Designing a minibinder against a polyketide cyclase

Our target is a polyketide cyclase from Actinomycetota, possibly one domain of it: MGSRPLHYRFTVVVSGSTPDVSFEPREFVERYVAAWNGCDTDAMAQLITDDIVWADPALPGPARGIPAVREFMRTSCRAFPDLHFGEPDPPTLALTGDLVLWAWYMEGTHRGPIDPPGFRATGRTMRVEGVDQWTMRDDRIARYRAFYDMNDVARQLGIVPAPGSRAERGMVALQRLQARLSRR

Our starting binder has 66 residues: MSTLEFLAEASVSSAEENGSVNVKVPRAQAEAFIRFVREVARRAGLRIRIRVDGDTVEVEIYRRRR

Backbone model:
């Protein structure tokens, strides 16, 4: 008997047809996390399809194709050389058909530029939680969508003001002035 | 926003794309998850069905047929 005692706190639910090819979701998640935590774009390229569509709150539009995803990873790892993805305790992984929902946290220190658009390193740390939605094809991610609060990340980094801060009040005042000047 | 709120948003998004989704959560997390799913699903015009099975709770999110 094979020993495969993956204990999901989420019960894995496969809706629709069972895949003909063995897909091991815990092993896949481990490879995915290792790729990000090592900033290993070659490893990531093995986990995604050639026609990947990668939607992320940090991107103005989806990254399409492996080269675009590699560039997104390189940019992210440049900004946060210590970028670390982990899983909540208990871990959360849900499957239905060809869909994976995976909960994570990420943390890092902003020690490099975020370029584009060109933000300088702030030296601040950030930690955010989120969920990935993966549509699988041939045991690879074909469509990717992350759900997390990028505005919260930006606030933690000091790129946008915290709610209720003096900087926020100044930004609101400028917005109100600009809105008045933009009206006829 | 908590992980359970994001899981609810991702679950409803999945149901919108696929017509339905089933998510099983540990009983300890179920009350909070269901609260978030009810609100997100309501805004999306989707329905939910809840089934308790021991230490897990299954939440089905689906579009009403016809």

Let's begin with the site, which is mostly β-strands. The binder's first helix lies across target L101, V131 and F147, with hydrogen bonds to the polar target residues E129, Q133 and R145. The binder's first strand touches target T96 and the stretch from R9 to T11. Every structure and binding outcome here is computed, not measured. Each candidate is made from the best design so far, which we call the current lead.

1. The F6Y variant shows poorer predicted binding. Binder F6, in the first helix, rests against target G130, V131, F147, Y148 and D149. Tyrosine adds only a hydroxyl, yet the candidate cannot be placed reliably. Perhaps the longer side chain does not fit there. We keep F6.

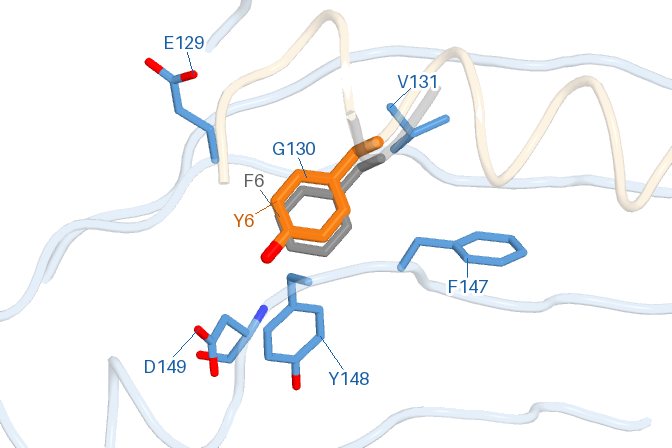
Binder mutation F6Y near target G130, V131 and F147, with the old side chain gray, the new one orange and target residues blue. Here and below, any dashes link polar atoms that lie close in one sampled model; some don't hold up in repeat predictions, and the text doesn't count them.

2. Judged against the current lead, S13L with P26M is predicted to diminish binding. In the helix, binder S13 hydrogen-bonds to target R145 and touches F147; in the strand, binder P26 meets target R9 and F10. Leucine's side chain cannot make that bond, and methionine lacks proline's rigidity. Either could matter, but the new arrangement is uncertain, and we keep neither.

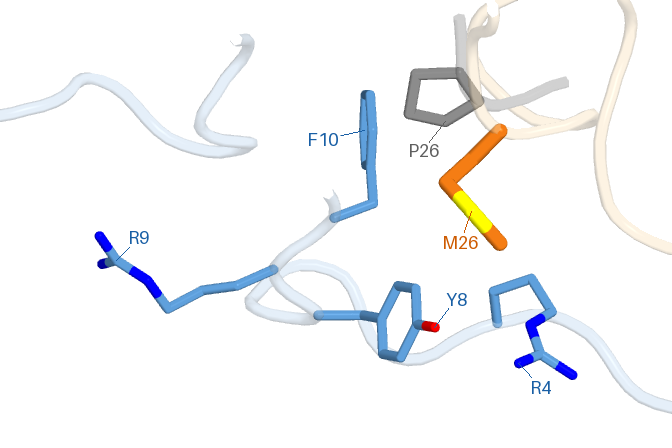
Binder mutation P26M beside target R4, Y8, R9 and F10.

3. Swapping in Q29F is expected to leave us a weaker binder. Binder Q29, in the second helix, only grazes target F10 and P90. A ring could in principle pack against such nonpolar neighbours, but no dependable structure emerges to explain the loss. The current lead stands.

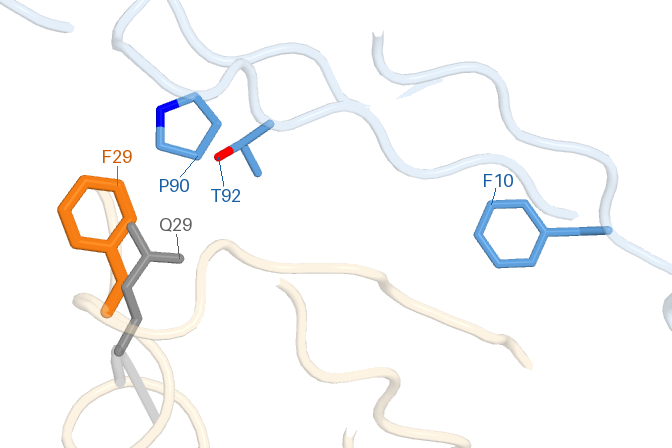
Binder mutation Q29F with target F10, P90 and T92.

4. The V25K variant should, by prediction, bind more weakly than the current lead. Binder V25, in the first strand, sits against target F10. The lysine's position is unresolved, so we can only infer that a long, charged side chain replaces this compact hydrophobic contact poorly. V25 stays.

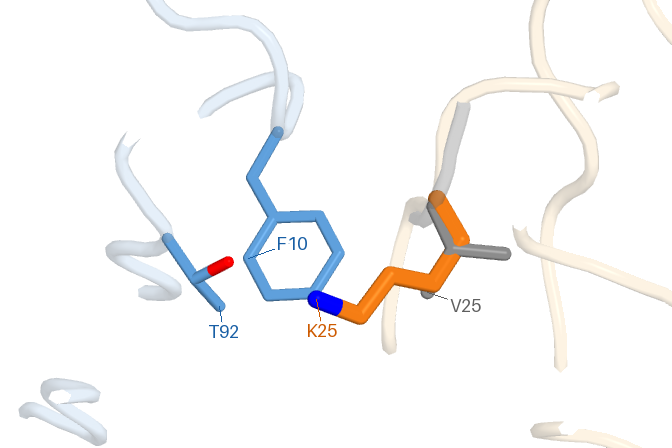
Binder mutation V25K, overlaid on the earlier design's pose, near target F10 and T92.

5. After F6Q and A10G, the modelled binder holds the target more loosely than the current lead does. Both helix positions touch target F147, and binder A10 also meets target L101. Glutamine gives up the aromatic ring, while glycine removes a methyl group and tends to destabilize helices. With no trustworthy placement and two changes at once, we cannot assign the blame. Both are dropped.

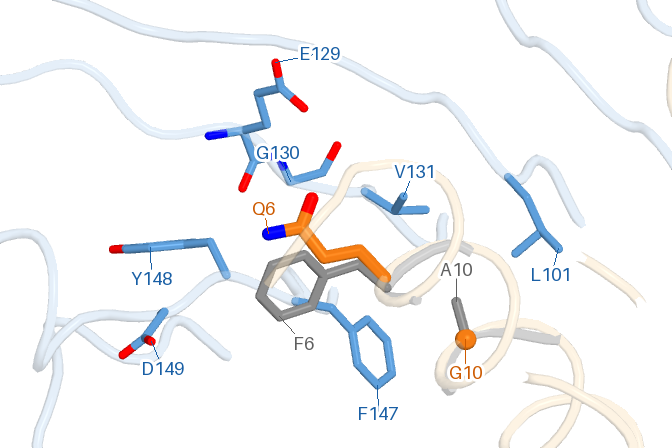
Binder mutations F6Q and A10G, overlaid on the earlier design's pose, near target L101, V131 and F147.

6. Should the binder carry V21Y and K24F, its predicted affinity holds roughly steady. These strand positions originally touch target T96 and T11, respectively. We cannot say with confidence where either new ring goes, so this is weak evidence that they are tolerated. The current lead is unchanged.

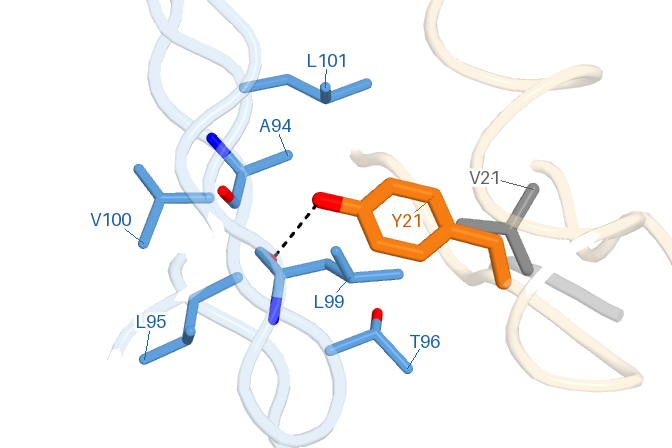
Binder mutation V21Y near target A94, T96, L99 and L101.

7. The N18A variant shows better computed binding. Binder N18, in the first helix, brushes target L99; alanine brushes both that residue and target V14. Such light contacts hardly explain the gain, though a small, nonpolar, helix-favoring residue may suit these hydrophobic neighbours better than an amide. This candidate becomes the current lead.

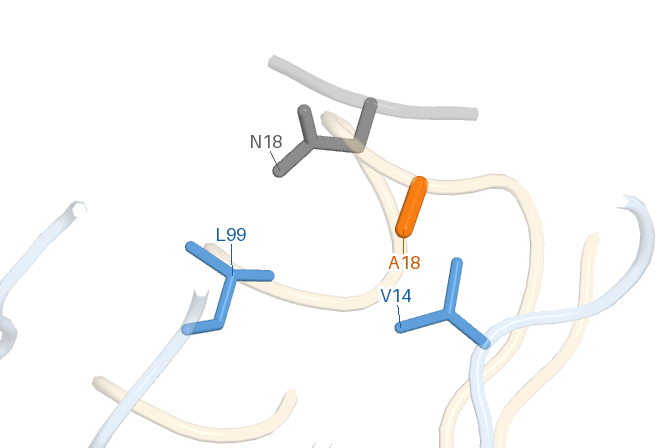
Binder mutation N18A with target V14 and L99.

8. Against the current lead, S14T with V21I confers improved binding in the prediction. In the helix, binder T14 keeps serine's hydrogen bond to target Q133 and adds packing against L99 and L101. In the strand, binder V21 by now only skims target V12 and V13, whereas I21 settles against target A94, T96 and L101. The whole binder shifts: its E17 meets target L99, its A18 meets target T96, and its S20 forms a backbone hydrogen bond with that threonine, while its F6 loses target V131. Each mutation adds one carbon, plausibly filling out the hydrophobic contact, but we cannot credit either alone. Both go forward.

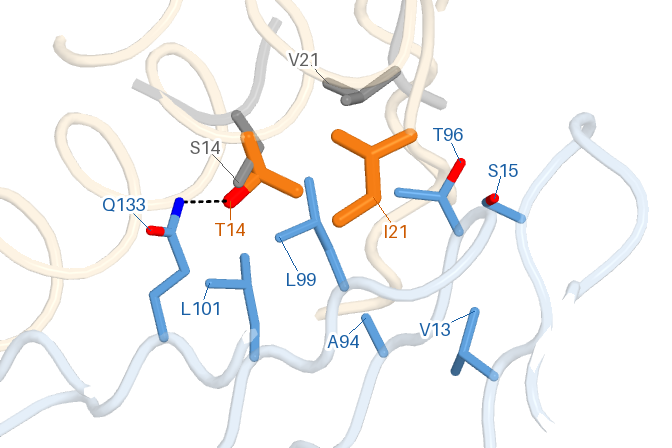
Binder mutations S14T and V21I among target A94, T96, L99, L101 and Q133.

9. Introducing S11F and I21F is predicted to leave a far weaker binder. Binder S11, in the helix, has only slight contact with target L101, while binder I21 lies against target A94, T96 and L101. Two bulky rings near the same leucine may crowd the interface, although we have no reliable structure to confirm it. We discard both.

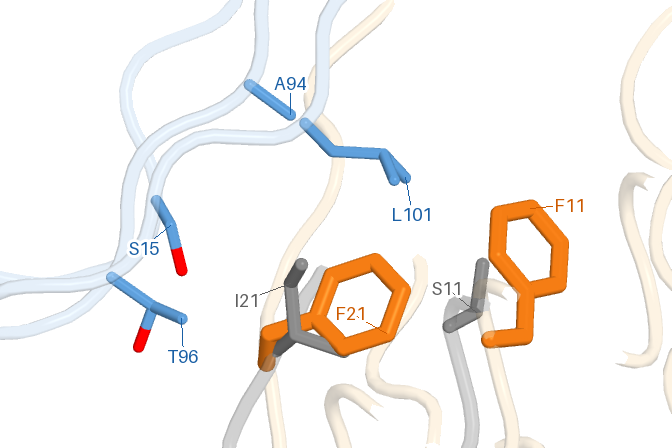
Binder mutations S11F and I21F near target S15, A94, T96 and L101.

10. The variant with L7M and E9D is expected to bind far more weakly than the current lead. In the helix, binder L7 touches target T92 and V131; methionine keeps both and adds target L101 and A103. Binder D9 meets target F147, just as E9 does. So the contacts do not explain this large loss, and touching more residues is no guarantee of improvement. L7 and E9 remain.

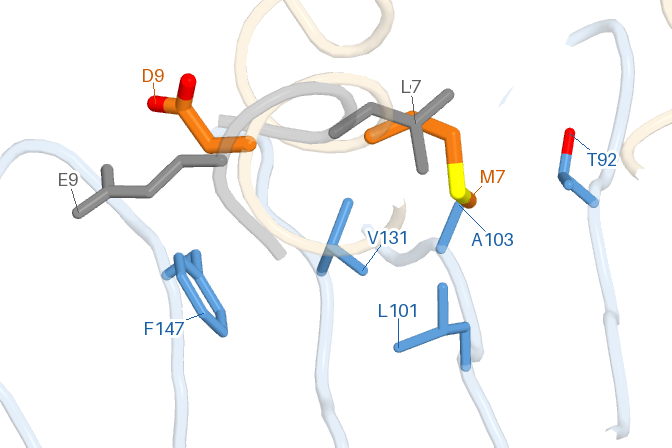
Binder mutations L7M and E9D with target T92, L101, A103, V131 and F147.

11. After A18N and N22F, the binder's predicted hold is far looser than the current lead's. Binder A18 rests on target T96, and binder N22, in the strand, on target S15. The candidate has no convincing placement. Restoring asparagine undoes an earlier gain and may contribute, but we cannot separate that from the new ring's effect. Neither is kept.

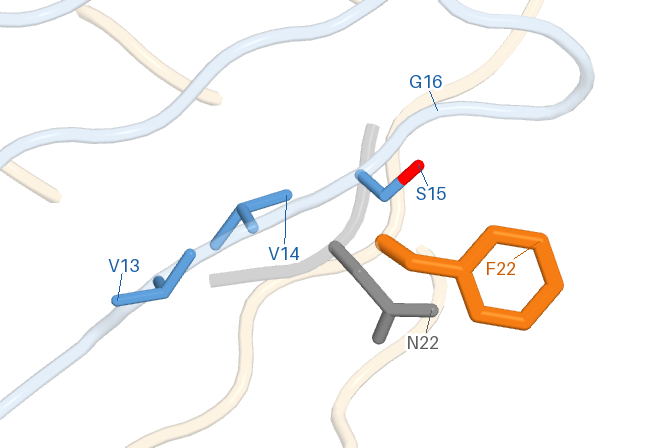
Binder mutation N22F beside target V13, V14, S15 and G16.

12. Should the binder carry S13D and E17Q, its computed affinity rises. Both sit in the first helix. Binder S13 hydrogen-bonds to target R145; aspartate makes that a salt bridge and adds a hydrogen bond to target Q133. Binder Q17 retains glutamate's contact with target L99 and its bond to Q133, but trades a salt bridge to target R143 for a hydrogen bond. In effect, the negative charge moves one helical turn, where it may be better placed. The pair joins the current lead, with the credit undivided.

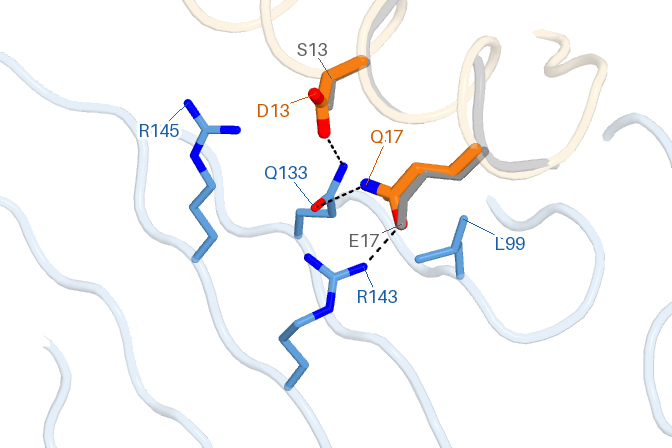
Binder mutations S13D and E17Q with target L99, Q133, R143 and R145.

13. The V23A variant shows far poorer predicted binding. Binder V23, in the strand, scarcely reaches target T92 and A94. With alanine the binder shifts, and this position meets target F10. Binder T3 loses its packing against target E129, binder S20 its backbone bond to target T96, and binder I21 its contact with target A94. Valine may therefore support the strand that positions other contacts. We keep it.

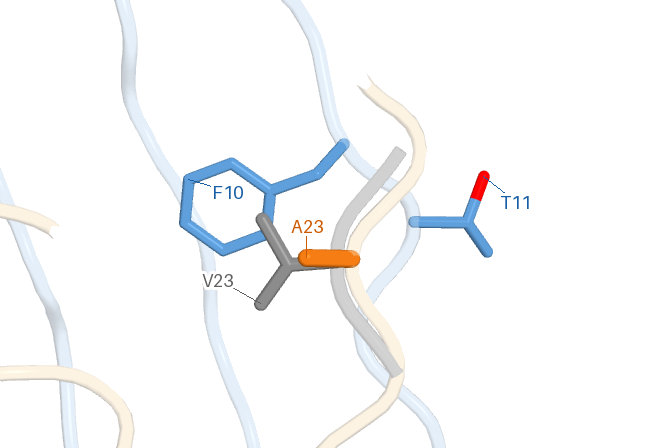
Binder mutation V23A near target F10 and T11, with the old binder overlaid on the new pose.

14. Compared with the current lead, T3W confers improved binding in the model. Binder T3, early in the first helix, touches and hydrogen-bonds to target E129. Tryptophan still contacts that residue, with a backbone hydrogen bond, and also reaches target P88, T92 and A103. Its broad ring presumably covers surface that threonine cannot. Elsewhere, binder F6 gains target G130 and V131, and binder D13 gains target F147. The strand gives up some ground, as binder I21, N22 and K24 lose their links to target A94, S15 and V13, respectively. W3 goes forward.

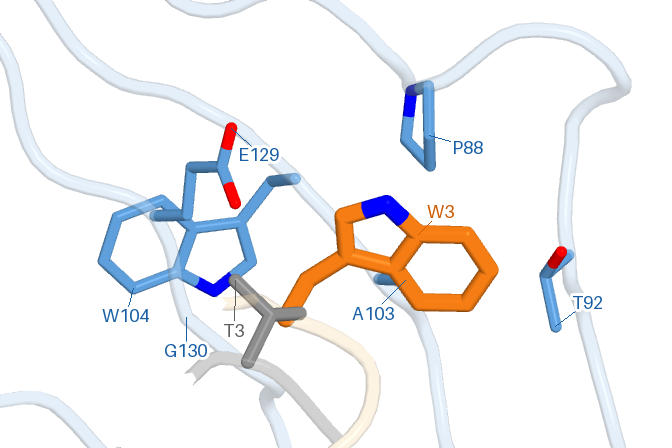
Binder mutation T3W among target P88, T92, A103 and E129.

15. Swapping in F6H is predicted to leave a binder about as good as the current lead. Histidine keeps phenylalanine's contacts with target G130, V131, F147 and Y148, but loses D149. Binder N22 trades target V14 for S15, and binder K24 regains target V13. A compact aromatic ring seems sufficient here, though tyrosine and glutamine were tried in an earlier design. With no clear gain, F6 stays.

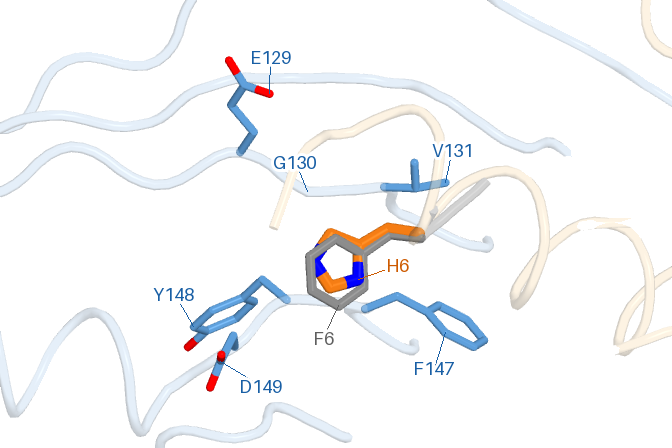
Binder mutation F6H near target G130, V131, F147, Y148 and D149.

Our best design is candidate 14, carrying T3W, S13D, S14T, E17Q, N18A and V21I. It has a confidently modelled interface and is predicted to bind far better than the start.

Here is its sequence: MSWLEFLAEASVDTAEQAGSINVKVPRAQAEAFIRFVREVARRAGLRIRIRVDGDTVEVEIYRRRR

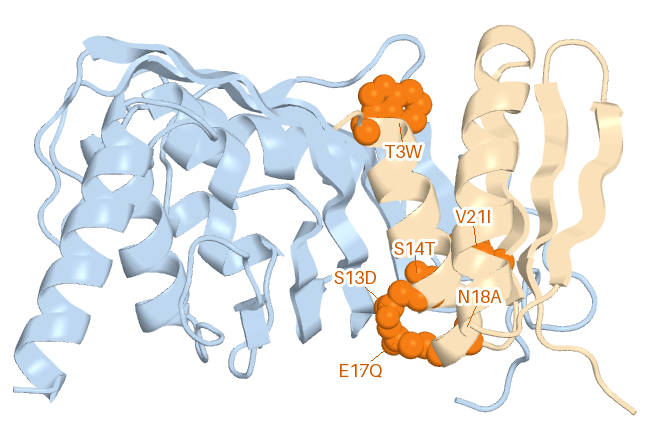
The whole final complex, with the target pale blue, the binder pale orange and side chains that differ from the start as orange spheres.

So what does this target want? The predictions favor a helix with a well-fitted nonpolar face: a broad ring at binder position 3 against target P88, T92 and A103, phenylalanine or histidine at 6 beside target F147, and binder L7 and A10 over target L101 and V131. Further along, they favor polar partners. Binder D13 pairs with target R145, and joins binder T14 and Q17 in hydrogen-bonding to target Q133, with a small alanine following at 18. In the strand, they favor binder S20's backbone bond to target T96, isoleucine at 21 against target T96 and L101, and valine retained at 23.

The predictions argue against tyrosine at binder position 6, alanine at 23, lysine at 25 and phenylalanine at 29. They also disfavor S13L with P26M and F6Q with A10G, and more strongly S11F with I21F, L7M with E9D, and A18N with N22F, though those warnings apply to the pairs. Overall, they favor side chains sized to their patch of the target, with polar groups placed where partners are within reach.